Mutating a minibinder against a Cellvibrionales nuclear transport factor 2 family protein

The target was a nuclear transport factor 2 family protein from a Cellvibrionales bacterium.

Target sequence: MTVKTDITDPLISINQRLTQLEAVNAIKTLKATYLMACDTKDPALMRDCFVDGELVIDYGPVGQFNHREQLVEIFTEIGCHSHMLESHHGHNPIIELIDDHYAKGSWELAYQVLNSREKKLTQIAMIYRDEYRCIDGHWKISATTTQTLSTLVYDISGEQPMLVHAA

Starting binder: GNSKRFKEFVKRFSLEELEELMDFLRDLLVTIIIILFVLETAIQNGNSGLKDAKKEYKQLQKQFREMFKAVKEVKKEKEKEEKQ

The two are predicted to dock like this:
């Protein structure tokens, strides 16, 4: 019986590693779901990506919020219109599991919006810095902030795009 | 104050005119938000002379969002009255 743990110790370690990889994958799916909710103009799906209760959202010029309903409200008011063609592509995730119920992450965001009525294309590069909580077996965003890296604005009303703002 | 006067003024508008005004204010807010992204990035990259412009555009953003919400509230009240 003394060697009975030799084979089970590696299996327990493998199962723990698989559980951690599954958590990382669930967080990646959560973030992708949020970005898709933005791009498909789905406020209910967006709401469900966040914790229900006090949180931290700091999206710079878009606003600062402490409840998910505040973000959903401005998204519905400003973003959920057919002439606002948005694309949120999150890349290069760095995800750190702190414990079974808490994680941190960062993402590089390539964002663009085509305003088909004003004939403007805006491209913004940003970094998301996120925190996640596992609540009743489901990962949710509990904090998210952005750091803007660059902003380009093109006038596309003519035959060729014309750069009108860069910073 | 100015919010009450603005609401009373727009109550004379039809539902279609209120929707057109909301659409105009929405586009203006989007433009201001994009300008603020440009200013924020420029300031972060050392253009500290733009901080006053950023403050002015933030004040405009707040003012136009308050106007948008006021028009939205009047529109909802008018829709409720017309469905009775």
């Amino acid at each position: 019986m003394t060697v009975k743990t030799d084979i089970t110790d590696p299996l327990i370690s493998i199962n723990q590693r698989l559980t951690q990889l599954e958590a990382v994958n669930a967080i990646k799916t959560l973030k992708a779901t949020y970005l898709m909710a933005c791009d498909t103009k789905d406020p209910a799906l967006m709401r469900d990506c966040f914790v229900d209760g006090e949180l931290v959202i700091d999206y710079g010029p878009v606003g600062q919020f402490n409840h998910r309903e505040q973000l959903v409200e401005i998204f519905t008011e400003i973003g959920c219109h057919s002439h606002m063609l948005e694309s949120h592509h999150g890349h290069n995730p760095i995800i750190e599991l702190i414990d079974d119920h808490y994680a941190k992450g960062s993402w590089e965001l390539a964002y663009q919006v085509l305003n088909s009525r004003e004939k403007k294309l805006t491209q913004i590069a940003m970094i998301y810095r996120d925190e996640y909580r596992c609540i009743d077996g489901h990962w949710k965003i509990s904090a998210t902030t952005t750091q803007t890296l660059s902003t380009l604005v093109y006038d596309i009303s003519g035959e060729q795009p014309m750069l009108v703002h860069a910073a | 104050g100015n919010s009450k006067r603005f609401k009373e003024f727009v109550k004379r508008f039809s539902l279609e005119e209120l929707e057109e005004l909301m659409d105009f204010l929405r586009d203006l807010l989007v433009t201001i938000i994009i300008i603020l992204f440009v200013l924020e990035t420029a300031i972060q990259n050392g253009n500290s002379g733009l901080k006053d412009a950023k403050k002015e555009y933030k004040q405009l953003q707040k003012q136009f969002r308050e106007m948008f919400k006021a028009v939205k509230e009047v529109k909802k009240e008018k829709e409720k009255e017309e469905k009775q």

All structures here came from modelling, and all effects on binding were predicted from those models rather than measured.

D23Q with K72H was predicted to make the binder bind better. In helix 2, D23 had only grazed the target's R117, whereas the longer Q23 packed against it, and the binder's D27 also settled against target E118. In helix 3, H72 gave up the salt bridge that K72 had made with target E77, so that bridge was apparently dispensable. This mutant became the parent.

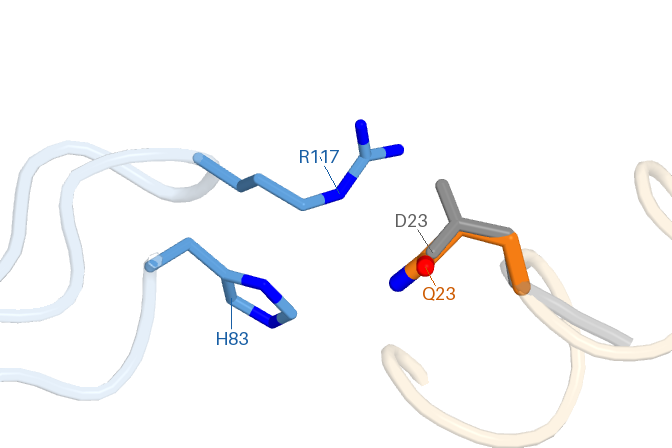
D23Q near target H83 and R117, with the old side chain in gray, the new one in orange and target residues in blue. Here and below, any dashes link polar atoms that lie close in one sampled model; the text goes by what most predictions agree on, which may be fewer bonds.

L36Y, V38R and K69N appeared to impair binding severely, and the modelled pose changed. V38 had packed on target T151 and H165, but R38 lay against N15, L18 and T19 and formed a salt bridge with the target's E22. Y36 lost the contact with target P61, and N69 the salt bridge to target E73. A long, charged side chain may have been a poor substitute for the compact valine.

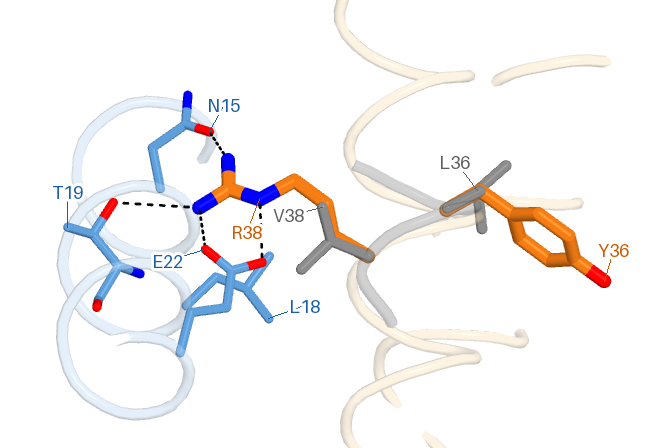
V38R and L36Y with target N15, L18, T19 and E22, the old binder laid onto the new pose.

In the modelled complex, the R26Y, F68R, K69Y mutant bound less favorably than the parent. Y26 packed on target I78, H81 and H83 and hydrogen bonded to the I78 backbone, but lacked the arginine's hydrogen bonds to H81 and the E77 backbone. R68 replaced packing on target E77 with a salt bridge, Y69 lost the bridge to E73, and the binder's I33 left target P61. The new contacts apparently did not repay the losses.

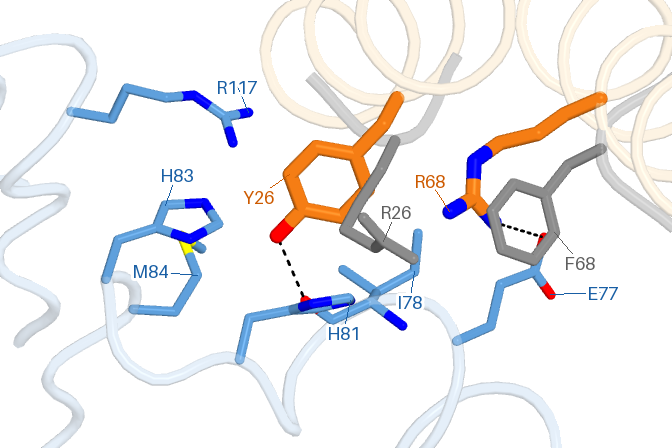
R26Y and F68R with target E77, I78, H81, H83, M84 and R117.

Relative to the parent, R12T with Q44N seemed to leave predicted complex formation about the same. Position 12, in helix 1, had no lasting target contact either way. N44 hydrogen bonded to the backbone of target T148, which Q44 had only brushed, and the binder's T41 gained contacts with target S150 and T151. These additions brought no clear benefit, and the parent was kept.

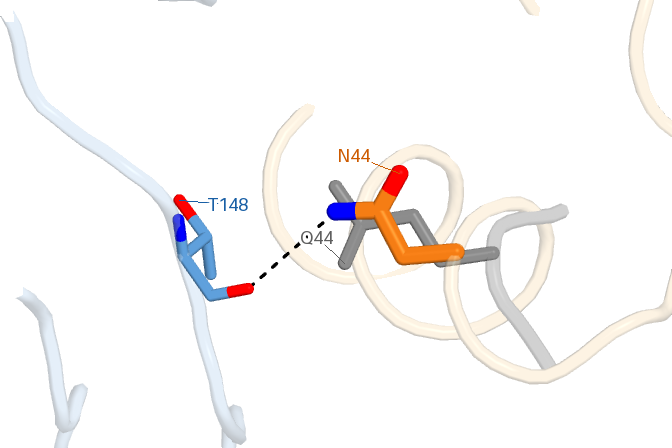
Q44N beside target T148.

Q23H with F37L made predicted binding much worse. H23 still packed on target R117. F37, in helix 2, had spanned target P61, V62, I124, T148 and T151, while leucine reached only P61 and T148, and the binder's E40 lost its hydrogen bond to T148. The likelier cause was that leucine left this largely nonpolar patch underfilled.

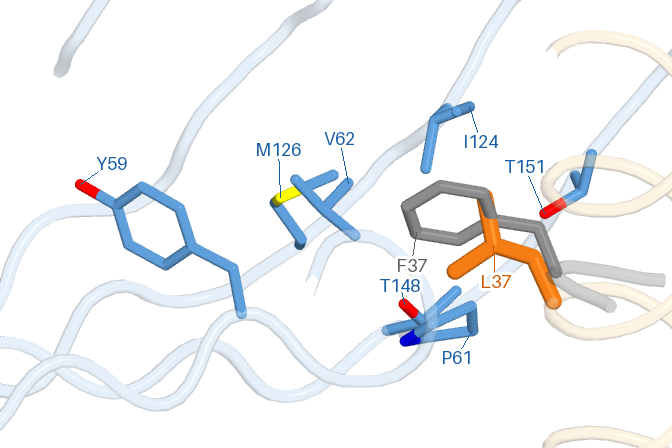
F37L among target Y59, P61, V62, I124, M126, T148 and T151.

Q23N, R65A and F68L appeared to weaken binding in the model. N23 stayed on target R117 and L68 on target E77. The obvious loss was R65 in helix 3, which had packed on target I74 and formed salt bridges with E73 and E77, none of which alanine could do. The binder's E40 also lost its hydrogen bond to target T148.

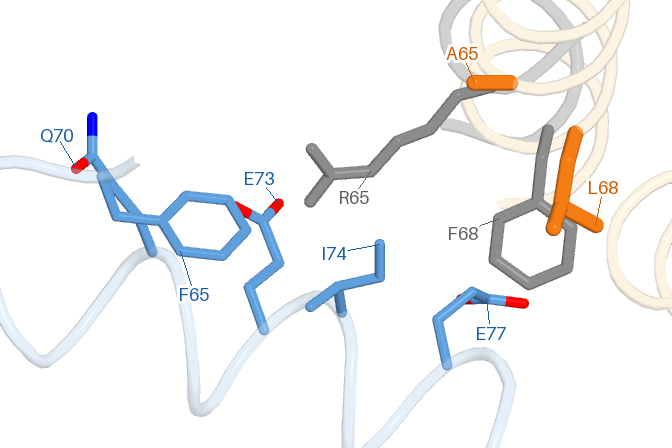
R65A and F68L with target F65, Q70, E73, I74 and E77.

The I33R, F37Y, K69R mutant was computed to bind far less favorably than the parent. R33 packed on target P61 and V62, and R69 formed salt bridges with both E73 and E77 of the target. Y37 kept target P61, I124 and T151 but lost V62 and T148. Placing a charge and a hydroxyl against a greasy surface may have been costly, since both had to shed water to sit there.

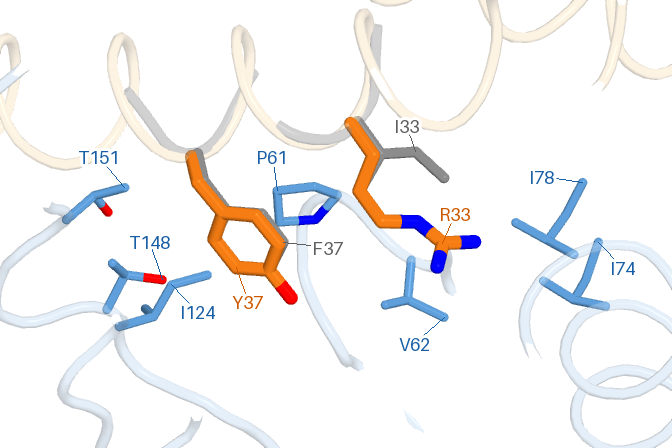
F37Y and I33R with target P61, V62, I74, I78, I124, T148 and T151.

R26K with L29F seemed to disfavor the predicted complex strongly. K26 kept its hold on target H81 but lost the I78 packing and the hydrogen bond to the E77 backbone. F29 added target I74 to the leucine's contact with I78. Lysine may have been unable to bridge sites as arginine's branched tip did, though the bulkier ring at 29 could also have been responsible.

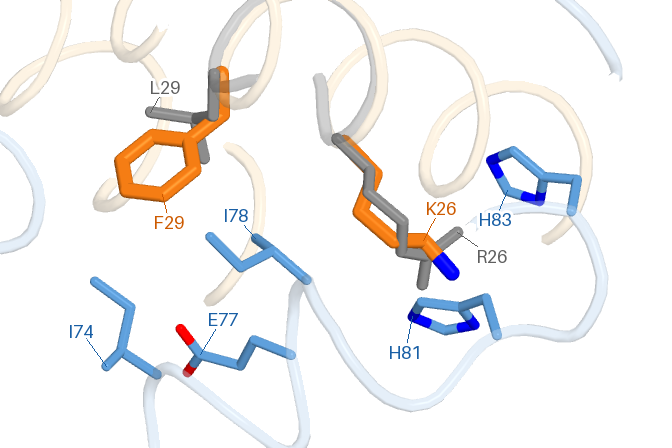
R26K and L29F with target I74, E77, I78, H81 and H83.

I34Y with K69N made the modelled binding worse. I34, in helix 2, had packed on target T122, and tyrosine extended this to V113, I124 and Y111, hydrogen bonding to Y111 as well. However, N69 lost the salt bridge to target E73, and the binder's I33 came off target P61. Either loss might have outweighed the ring's wider reach.

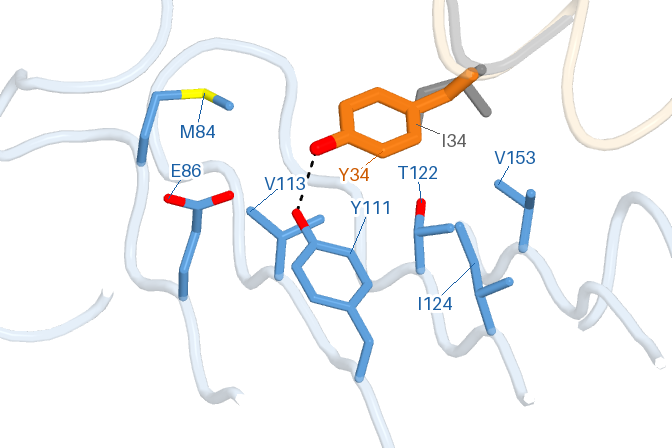
I34Y among target M84, E86, Y111, V113, T122, I124 and V153.

V30A with F37S appeared to impair predicted binding badly. No reliable pose emerged, so the new contacts could not be read. V30 had rested on target M84 and F37 on the patch around target P61 and I124, and shrinking both probably removed too much nonpolar surface from helix 2.

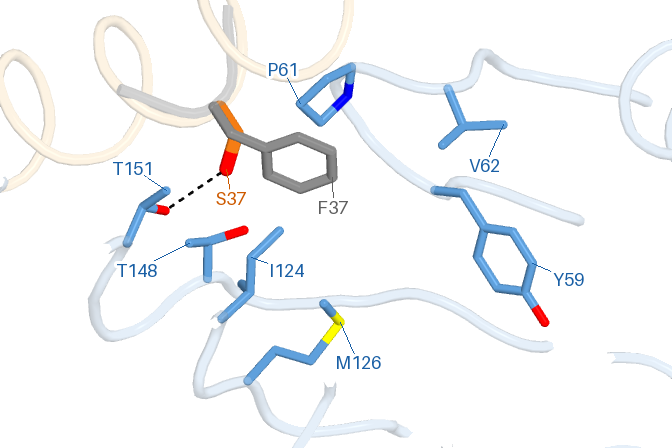
F37S with target Y59, P61, V62, I124, M126, T148 and T151.

In the model, the R26N, V30W, F37L mutant bound much less favorably than the parent. W30 spread over target I78, M84, E86 and V113, but N26 merely packed on target H81, without the arginine's hydrogen bonds, and L37 touched only target P61. The binder's I33, V38 and E40 also lost contacts. This again suggested that leucine could not stand in for F37.

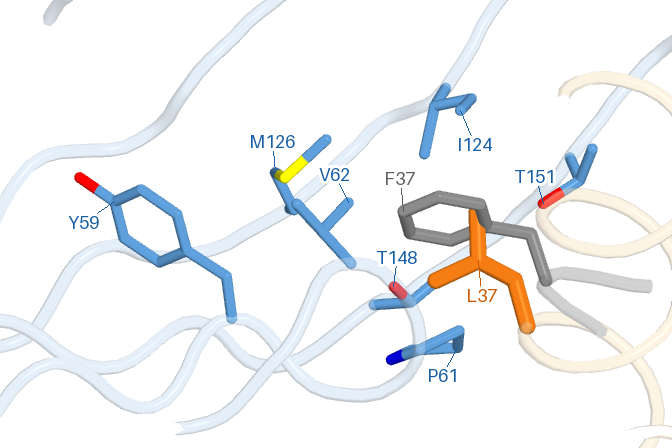
F37L with target Y59, P61, V62, I124, M126, T148 and T151.

Relative to the parent, M22E, V30I and Q61K were predicted to favor complex formation. Position 22 made no lasting contact before or after. I30 kept target M84 and also reached I78, which the binder's R26 no longer packed on. In helix 3, Q61 had hydrogen bonded to the backbone of target P61, and K61 bonded to that of V62 too. A slightly larger hydrophobe and an amine facing backbone carbonyls were both plausible gains, though neither was tested alone. This mutant became the parent.

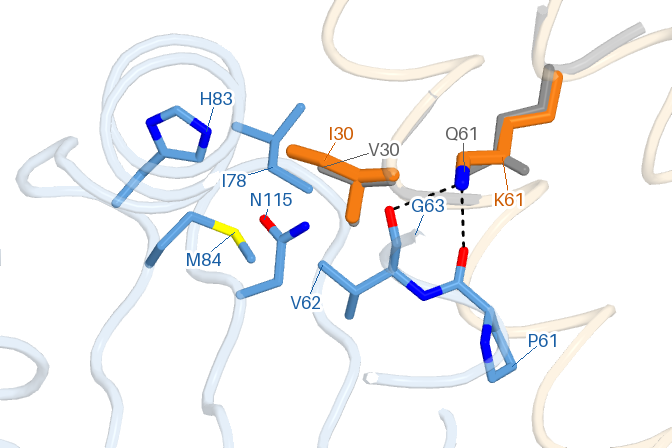
V30I and Q61K with target P61, V62, G63, I78, H83, M84 and N115.

V38I with K61E made predicted binding far worse. I38 packed on target T151 and H165 just as valine had, while E61 lost the hydrogen bonds to the target's P61 and V62 backbone. A carboxylate cannot donate to carbonyls as lysine or glutamine can, which made K61E the likelier cause.

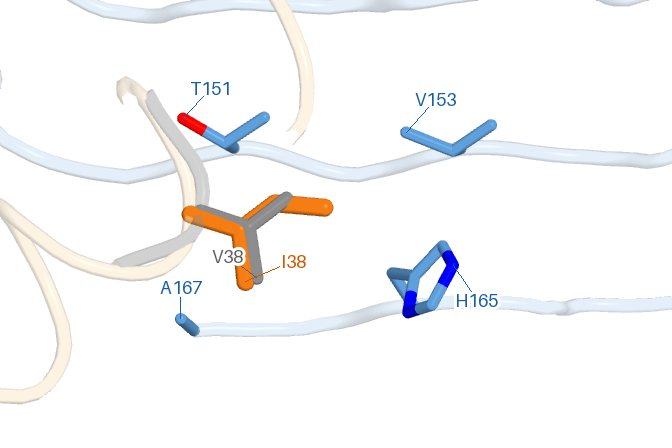
V38I with target T151, V153, H165 and A167.

V38E, T41W and Q44E appeared to impair modelled binding greatly. E38 kept target H165 but lost T151. W41 kept target A167 but lost the threonine's packing on S150 and hydrogen bond to T151. E44 still only skimmed target T148, and the binder's E40 lost its hydrogen bond there. These target strands seemed to suit small, uncharged side chains at 38 and 41.

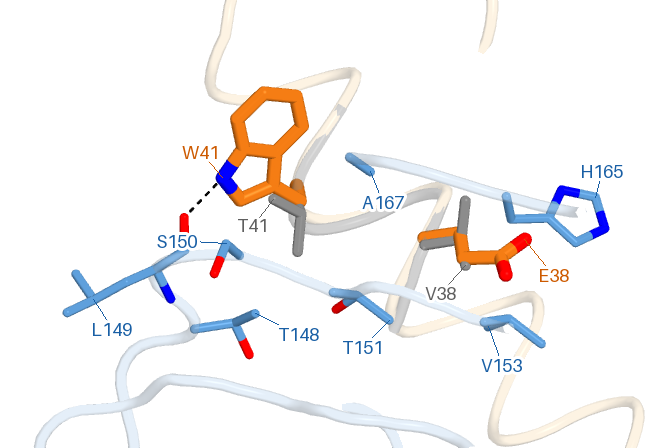
T41W and V38E with target T148, L149, S150, T151, V153, H165 and A167.

The I33V, Q44S mutant was computed to bind about as favorably as the parent. V33 still packed on target P61, and S44 was as marginal at target T148 as glutamine had been. With the contacts essentially unchanged, both positions seemed to tolerate trimming. The parent was kept.

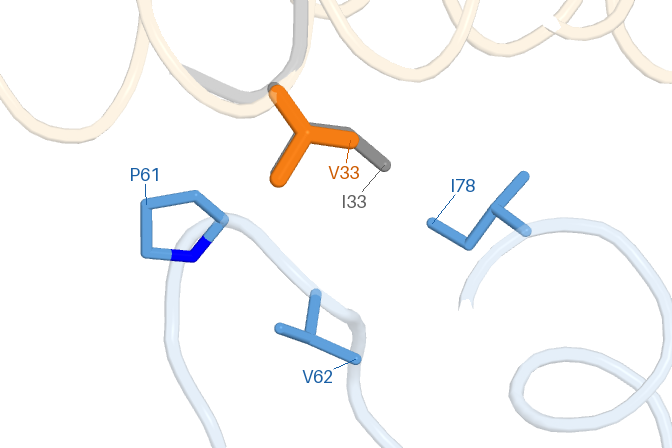
I33V with target P61, V62 and I78.

The best design overall carried M22E, D23Q, V30I, Q61K and K72H, and was predicted to bind far better than the starting binder, with a confidently modelled interface.

Final binder: GNSKRFKEFVKRFSLEELEELEQFLRDLLITIIIILFVLETAIQNGNSGLKDAKKEYKQLKKQFREMFKAVHEVKKEKEKEEKQ

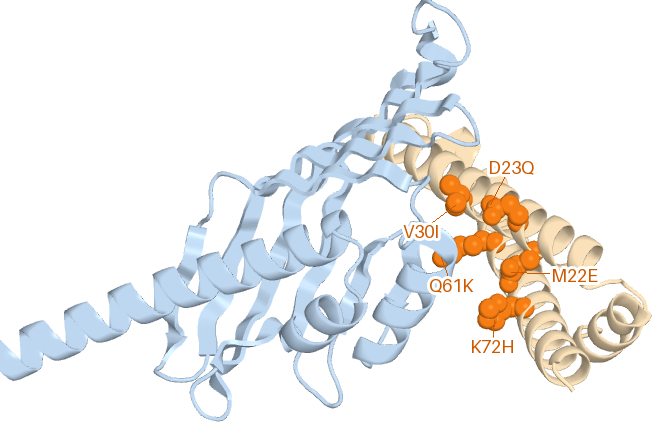
The final complex, with the target in pale blue, the binder in pale orange and side chains that differ from the start as orange spheres.

The predictions favored a nonpolar face on binder helix 2, with F37 on target P61, V62 and I124. Around it sat medium aliphatic residues: L29 and I30 at target I78 and M84, isoleucine or valine at 33 and L36 on target P61, and I34 on target T122. V38 and T41 suited the strands around target T151, with the binder's E40 hydrogen bonding to T148.

Among the binder's polar residues, the predictions favored R26 at target H81 and the E77 backbone, Q23 and D27 at target R117, a donor such as K61 for the target's P61 and V62 backbone, and R65 and K69 facing target E73 and E77. Positions 12 and 44 were tolerant. Because mutations always came in groups, individual credit remained an inference, but the predictions argued against replacing F37 or R26, putting charge at 33 or 38, adding bulk at 41, or placing an acid at 61.